# Side-chain swaps in a nanobody against a transcriptional regulator

The target is a transcriptional regulator from Alphaproteobacteria, possibly a single domain of it.

Target sequence: MPTNPEYVDWIVDQLSDFADVTTKRLFGGHAVLKDNLNFGLIFDDELYLKADEQNLQRFKSADSQQFTYQKADKTIYVSFWTVPETVIEDIDEFALWAHDAYDAALRAKKPKKKSKSK

Starting nanobody binder, numbered sequentially along its chain: EVQLQASGGGLVQAGGSLRLSCAASGSNFYIVFTAWYRQSPGKERELVAKSFNGKTYYADSVKGRFTISNDAAKNTVDLQMNSLKPEDTAVYYCNAVVSENENDLANIYDVWGQGTQVTVSS

Computed backbone of the complex, before any changes:
């Protein structure tokens, strides 16, 4: 199993001040959701949270790593970033990061009304 | 809907090589995570190799002998298996975690391939 179940339980517990989050088990990891909206990912006992322009600076300041994958010869950079354990350990600060990640996921969910640069 | 098809299994002598392929088909999907698992009779399914976030992982029992790679031209995830041992005999399964969105991992889910039998004779 790539992710320790105790780690997943810890993340859920540490998020209790933010929300009663749910997880969706994947064989390679877990998706973390609130109101059926994916705002976090857990792979290899590492938590990633959703980020966009509005909450990205805190991840860069923490020297967090962006989630990437390979497609052909290209590296694809995804809008999820690692969360320092020091943040996770501080329930109040973690709730702020989670709240902002959830808001970023909400902004990304909004459908495009029309494409102007096609 | 994404489908995975594993192939390349068979019977091989100890010390030989096999290349397994896991072909992905379907529309509008992006493979985020890939892995190969195996299951020997009477044992639980174990992770053999994975590719995640620009990194690869190998079980200690196969490190140095097996290589996971992507073949973009064929849209496959391959497992090159060298220096095979009888202990490598198992059904091999490919797994991928896929997203409907290239940059924004919305609607992420697992996909599994059918197993392919590898038998290594002594």
């Amino acid at each position: 199993m790539p992710t320790n179940p105790e780690y997943v339980d810890w993340i859920v517990d540490q998020l209790s001040d933010f929300a009663d989050v749910t997880t969706k088990r994947l064989f390679g990891g877990h998706a973390v959701l609130k109101d059926n909206l994916n705002f976090g990912l857990i792979f290899d006992d590492e938590l990633y949270l959703k980020a966009d322009e509005q909450n990205l600076q805190r991840f860069k300041s923490a020297d967090s790593q962006q989630f990437t994958y390979q497609k052909a010869d290209k590296t694809i950079y995804v809008s999820f970033w690692t969360v320092p354990e020091t943040v996770i350990e501080d329930i109040d600060e973690f709730a702020l990061w989670a709240h902002d990640a959830y808001d970023a996921a909400l902004r990304a969910k909004k459908p495009k009304k029309k494409s102007k640069s096609k | 809907e994404v489908q995975l098809q594993a192939s390349g299994g068979g019977l091989v002598q100890a010390g030989g090589s096999l290349r397994l392929s896991c072909a992905a088909s379907g529309s509008n999907f992006y493979i985020v995570f890939t892995a190969w698992y195996r299951q020997s009779p009477g044992k639980e399914r174990e992770l053999v190799a994975k590719s995640f976030n620009g990194k690869t992982y190998y079980a200690d029992s196969v490190k140095g002998r097996f290589t996971i790679s992507n073949d973009a031209a064929k849209n496959t995830v391959d497992l090159q298996m060298n220096s095979l041992k009888p202990e490598d005999t198992a059904v091999y399964y490919c797994n991928a975690v896929v997203s409907e969105n290239e940059n924004d991992l919305a609607n992420i889910y697992d996909v599994w391939g059918q197993g392919t039998q590898v038998t290594v004779s002594s």

All structures and binding effects here are predicted by computation; none has been measured in a laboratory.

## Mutant 1

The starting binder, the current lead, receives p.Tyr30Phe, p.Leu105Ser and p.Tyr109Phe. Its tyrosines only graze the target, while Leu105 in CDR3 nestles against target Leu41, Phe67, Val78 and Phe80. Gain, loss or wash?

A large predicted loss, with no reliable pose. Serine probably leaves that hydrophobic patch unfilled, although the swaps are not tested separately. The lead stays.

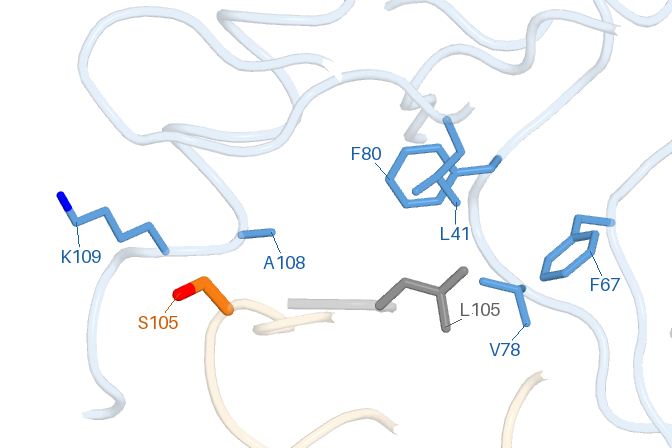
p.Leu105Ser on the earlier design's pose, near target Leu41, Phe67, Val78 and Phe80, with the old side chain gray, the new one orange and target residues blue. Dashes in these pictures mark polar contacts in a single prediction; the description keeps to bonds found in a majority of the models.

## Mutant 2

Binder Val32 in CDR1 rests against target Phe67 and Tyr69. With p.Val32Ala, would the complex be more or less stable?

Less stable, by prediction, and its arrangement is uncertain. Alanine is probably too short to cover the aromatic rings, so valine stays.

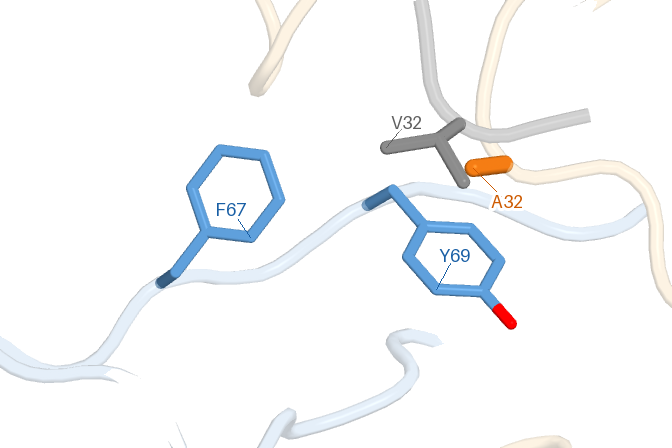
p.Val32Ala beside target Phe67 and Tyr69.

## Mutant 3

Binder Asp104 in CDR3 forms a salt bridge with target Lys50. Can I order p.Asp104Pro without worrying about losing binding?

No, predicted binding drops sharply, and no dependable pose emerges. Proline removes the charge, but it also restricts the backbone and may distort the neighboring CDR3 contacts. Aspartate stays.

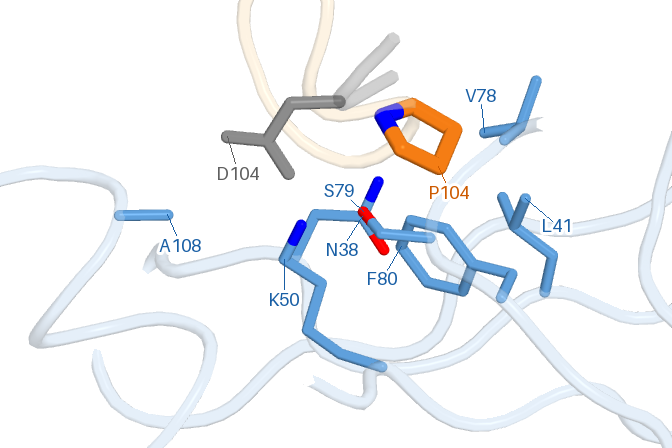
p.Asp104Pro on the earlier design's pose, near target Asn38, Lys50, Ser79 and Phe80.

## Mutant 4

In CDR3, binder Asn103 hydrogen-bonds with target Tyr77 and Ser79, Ile108 leans on target Leu26, and Tyr109 brushes target Lys24 and Leu26. Is the binder worse than the current lead after p.Asn103Ala, p.Ile108Ala and p.Tyr109Leu?

Yes, it is predicted to bind worse, in an unresolved position. Losing either the polar amide or isoleucine's bulk could be responsible. The swaps are dropped.

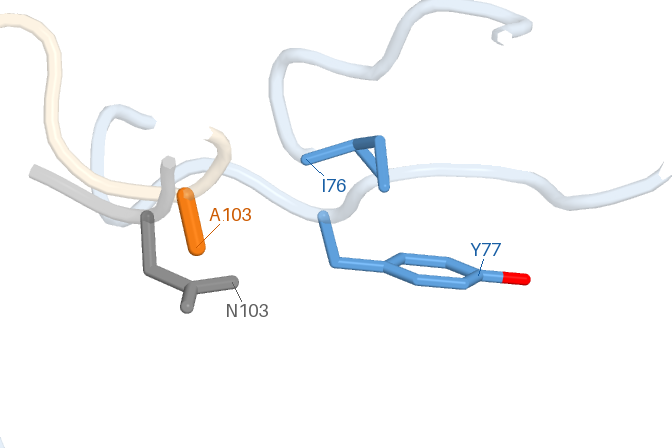
p.Asn103Ala beside target Ile76 and Tyr77.

## Mutant 5

p.Asn53Phe replaces a CDR2 residue that hydrogen-bonds to target Thr68, and p.Asn103Leu replaces the partner of target Tyr77 and Ser79. Gain, loss or wash?

A predicted loss, without a trustworthy pose. Neither new side chain can donate a hydrogen bond, which may explain it, though their shares are unknown. Both asparagines stay.

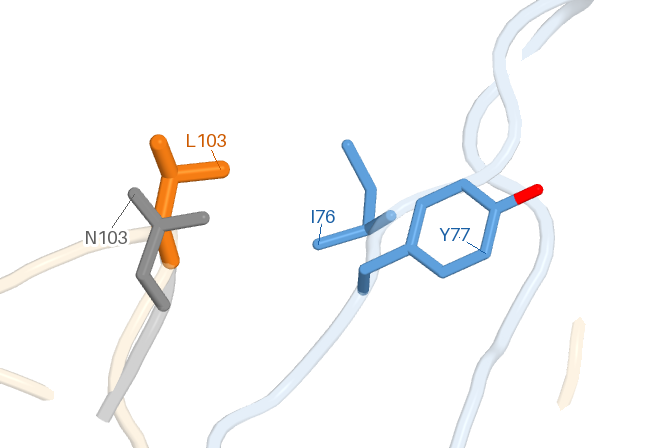
p.Asn103Leu beside target Ile76 and Tyr77.

## Mutant 6

Binder Phe33 in CDR1 lies against target Gly28 and Phe43, Gly54 in CDR2 has no lasting contact, and Leu105 covers the patch around target Leu41. Would p.Phe33Asn, p.Gly54Leu and p.Leu105Ala make the complex more or less stable?

Less stable in the model, with the placement in doubt. Shrinking Leu105 is a plausible cause, as in mutant 1, but again it is not isolated. The lead is unchanged.

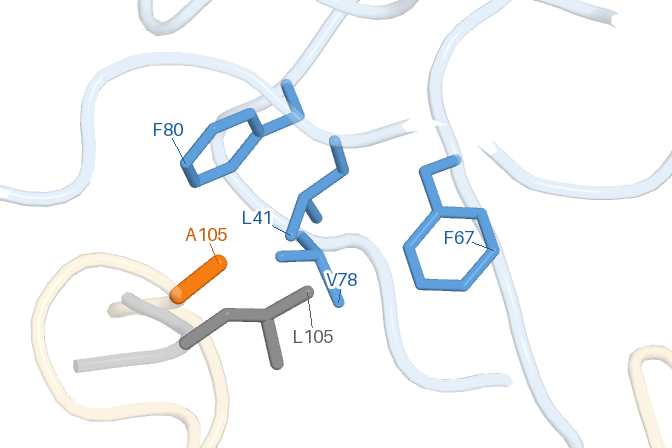
p.Leu105Ala beside target Leu41, Phe67, Val78 and Phe80.

## Mutant 7

Binder Ile31 in CDR1 only skims target Tyr69. Can I order p.Ile31Glu without risking binding?

Yes, predicted binding holds about steady. Glutamate skims the same ring, suggesting that this side chain matters little. The salt bridge between binder Asp104 and target Lys50 disappears at no clear cost, so mutant 3 may have suffered mainly from proline's rigidity. With no gain, isoleucine stays.

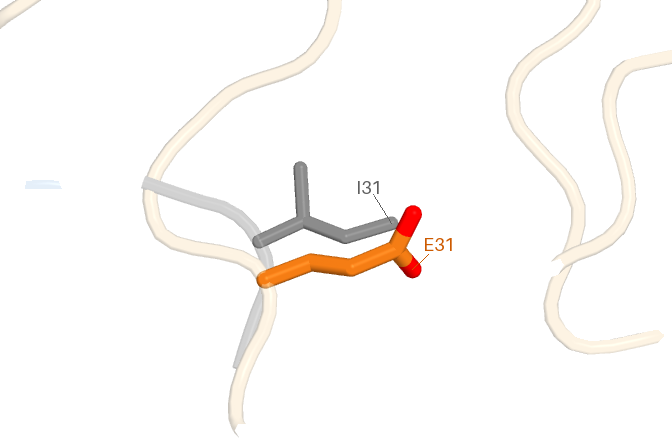
p.Ile31Glu, with no target residue near enough to draw.

## Mutant 8

p.Val32Ala, at the contact with target Phe67 and Tyr69, is paired with p.Ile108Phe, at the contact with target Leu26. Does this bind worse than the current lead?

Yes, far worse by prediction, and no convincing pose is found. The drop exceeds that of p.Val32Ala alone, suggesting that a broad, rigid ring fits poorly at binder position 108. Neither swap is kept.

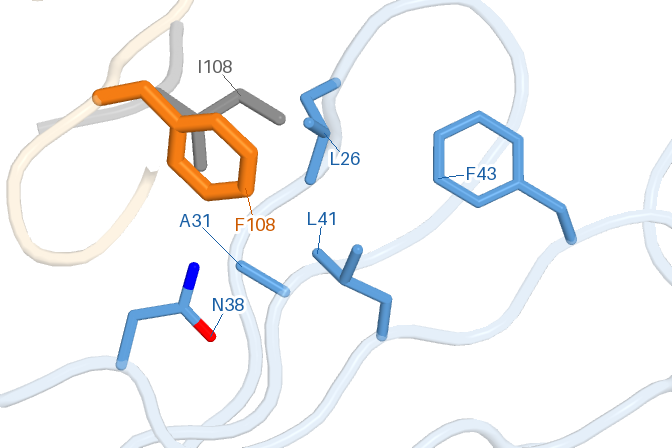
p.Ile108Phe near target Leu26, Leu41 and Phe43.

## Mutant 9

At opposite ends of CDR3, binder Asn95 grazes target Phe27, while Asp110 sits against target Leu26 and Phe27 and hydrogen-bonds to the latter's backbone. Are p.Asn95Phe and p.Asp110Ser together a gain, loss or wash?

A predicted loss, with an uncertain pose. Serine may be too short for the hydrogen bond, or phenylalanine may crowd target Phe27. The lead stands.

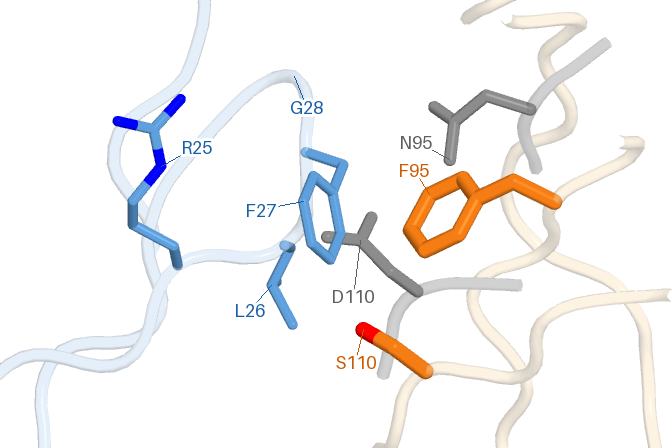
p.Asp110Ser and p.Asn95Phe beside target Arg25, Leu26, Phe27 and Gly28.

## Mutant 10

Binder Phe52 in CDR2 meets the rings of target Phe43, Tyr48 and Phe67. Would p.Phe52Tyr leave the complex more or less stable?

About equally stable, as modelled. Tyrosine keeps the packing with target Phe43 and Phe67 and hydrogen-bonds to target Asp44, but loses target Tyr48. These changes may cancel, and phenylalanine is retained.

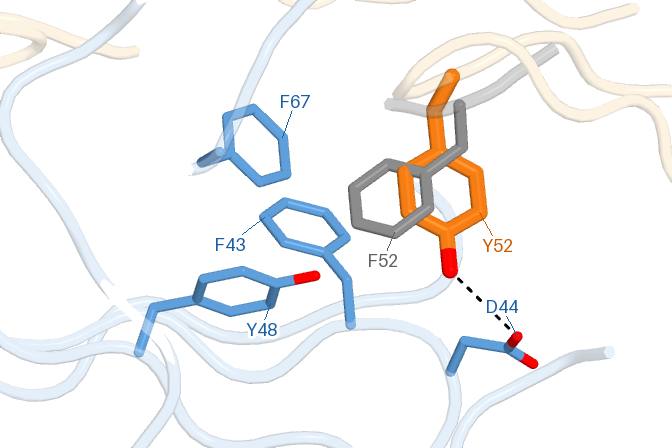
p.Phe52Tyr among target Phe43, Asp44, Tyr48 and Phe67.

## Mutant 11

p.Ile108Val trims a carbon from the binder side chain resting on target Leu26. Can I order it without worrying about binding?

No, binding is expected to drop, and the pose becomes unreliable. Alanine and phenylalanine here also appear in poorer mutants, so the site seems to need a closely fitting aliphatic group. Isoleucine stays.

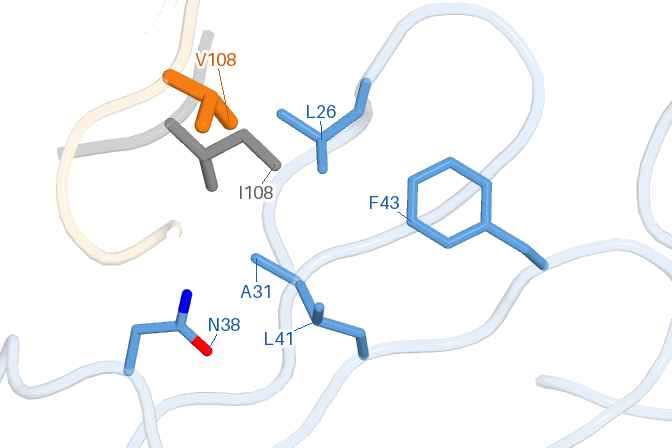
p.Ile108Val near target Leu26, Leu41 and Phe43.

## Mutant 12

This mutant combines p.Thr34Gly in CDR1, p.Asn53Arg in CDR2 and p.Ala106Ser in CDR3. Binder Asn53 hydrogen-bonds to target Thr68; the other residues make no persistent contact. Is it a worse binder than the current lead?

No, it is predicted to bind far better and becomes the current lead. Arg53 keeps a hydrogen bond to the backbone of target Thr68, lies against target Phe67 and forms a salt bridge with target Asp44. Gly34 grazes target Phe27, and Ser106 brushes the surface around target Phe80.

Elsewhere, the binder gains contacts with target Lys71 and Ala72, while its Leu105 loses target Phe80 and its Asp110 stops packing against target Leu26. Arginine's reach and charge offer an attractive explanation, but no swap can be credited alone.

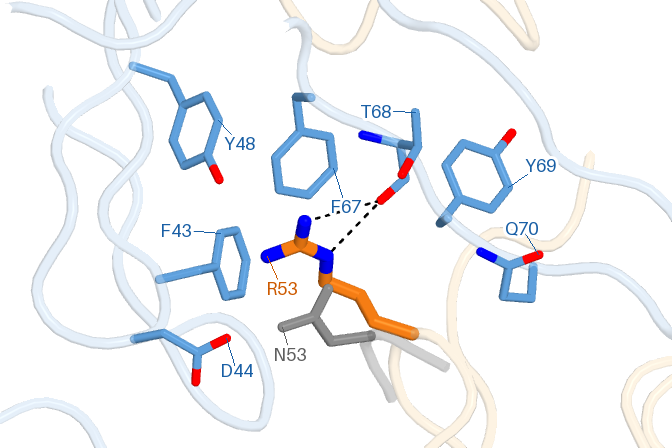
p.Asn53Arg near target Asp44, Tyr48, Phe67 and Thr68, with the old binder laid onto the new pose.

## Mutant 13

In the current lead's CDR3, Val97 rests on target Leu26 and Phe27, and Ser106 lightly touches target Lys50, Phe80 and Ala105, among others. Are p.Val97Leu and p.Ser106Ile a gain, loss or wash?

A predicted gain, and both are carried forward. Leu97 keeps the same partners, while Ile106 settles against target Lys50, Phe80, Ala105 and Lys109. Binder Asp110 also regains a hydrogen bond to the backbone of target Phe27, though Asn103 loses one to target Ser79. The larger side chains probably bury more nonpolar surface, including the lysines' hydrocarbon stems, but their contributions cannot be separated.

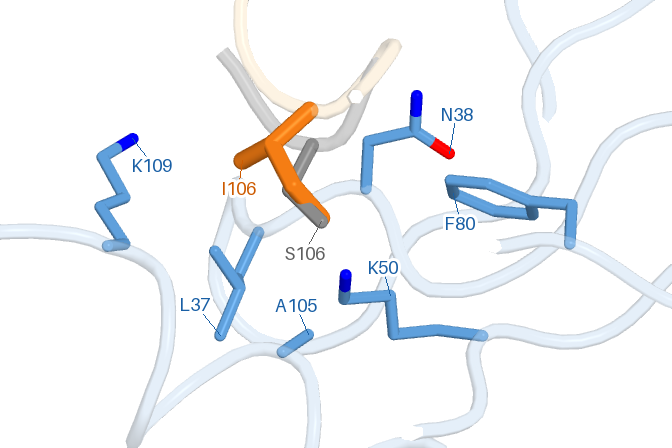
p.Ser106Ile near target Lys50, Phe80, Ala105 and Lys109.

## Mutant 14

Binder Phe33 now contacts target Phe27, Phe43, Phe67 and Tyr69. With p.Phe33Gly, would the complex be more or less stable?

More stable, by prediction, making this the current lead. Glycine merely grazes target Phe27, and some contacts with target Lys71 and Ala72 vanish. However, binder Asn103 recovers its hydrogen bond to target Ser79, and Leu105 returns to target Phe80. Removing the ring may let CDR3 seat better, although the contacts alone do not establish why.

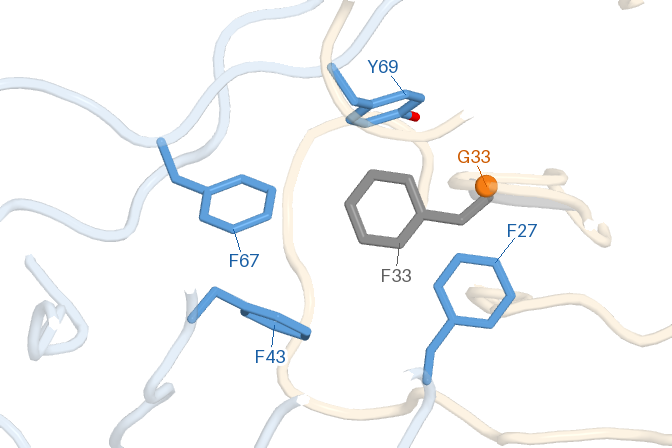
p.Phe33Gly among target Phe27, Phe43, Phe67 and Tyr69.

## Mutant 15

Binder Gly33 grazes target Phe27, and binder Asn95 now presses against it. Can I order p.Gly33Ala with p.Asn95Leu without risking binding?

No, predicted binding falls. Both new side chains pack against target Phe27, and further contacts appear along CDR3, while binder Phe52 loses that ring. Crowding is possible, but the contacts do not clearly explain the loss. The lead stays.

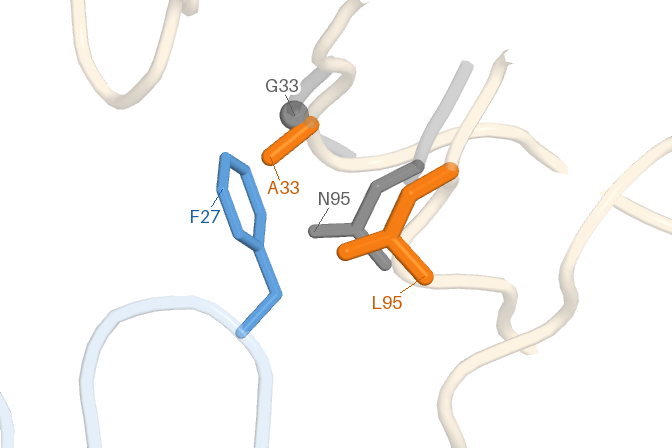
p.Asn95Leu and p.Gly33Ala beside target Phe27.

## Mutant 16

Binder Phe52 touches target Phe27 and Phe43, Asn103 hydrogen-bonds with target Tyr77 and Ser79, and Leu105 covers target Leu41, Phe67, Val78 and Phe80. Is the binder worse than the current lead after p.Phe52Lys, p.Asn103Tyr and p.Leu105Tyr?

Yes, it is predicted to bind far worse, with no credible pose. Lysine brings charge to an aromatic surface, and the tyrosines may be too bulky for their sites. Any of these could contribute, and none is kept.

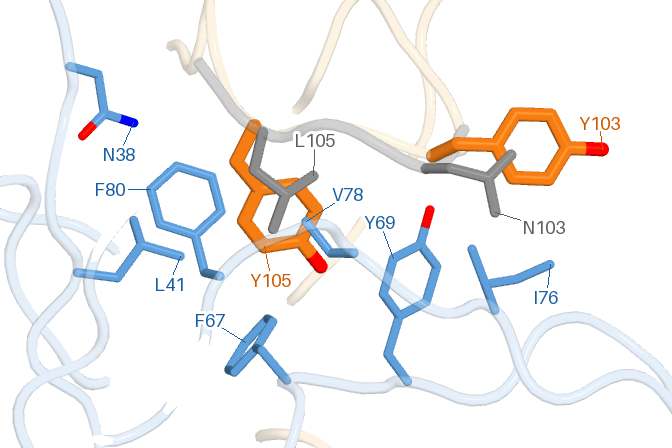
p.Leu105Tyr and p.Asn103Tyr near target Leu41, Phe67, Ile76, Val78 and Phe80.

## What this target wants from a binder

The best design is mutant 14, carrying p.Phe33Gly, p.Thr34Gly, p.Asn53Arg, p.Val97Leu and p.Ala106Ile relative to the start. It is predicted to bind far better than the starting nanobody, with a confidently modelled interface.

Final binder sequence: EVQLQASGGGLVQAGGSLRLSCAASGSNFYIVGGAWYRQSPGKERELVAKSFRGKTYYADSVKGRFTISNDAAKNTVDLQMNSLKPEDTAVYYCNALVSENENDLINIYDVWGQGTQVTVSS

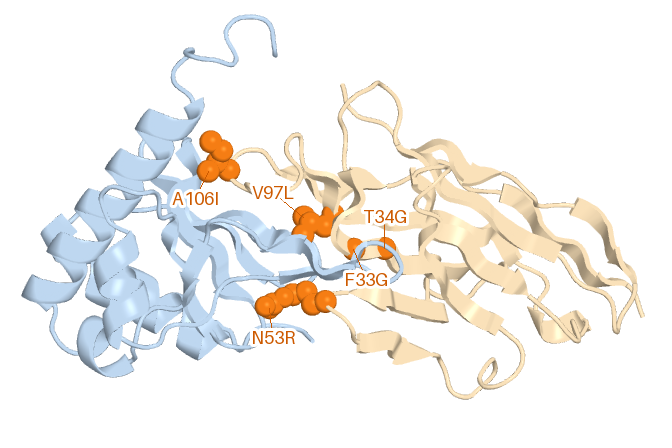
The whole final complex, with the target pale blue, the binder pale orange and side chains that differ from the start as orange spheres.

The predictions favor well-fitted aliphatic side chains on the target's hydrophobic surfaces. Binder Leu105 covers target Leu41, Phe67, Val78 and Phe80, with Ile106 beside it on target Lys50 and Phe80. Binder Leu97 and Ile108 meet target Leu26, and Val32 meets target Tyr69. An aromatic ring at binder position 52 suits target Phe43, while glycines at 33 and 34 leave room near target Phe27.

Polar contacts complete the favored interface. Binder Arg53 pairs with target Asp44, Glu102 with target Lys71, and Asp104 with target Lys50, though that last bridge seems dispensable. Binder Asn103 hydrogen-bonds with target Tyr77 and Ser79, and Asp110 with the backbone of target Phe27.

The predictions argue against shortening binder Val32 or Ile108, putting proline at 104, or restoring phenylalanine at 33. Replacing Asn103 or Leu105, or adding bulk at 95, also looks risky, although those swaps are seen only in combination with others.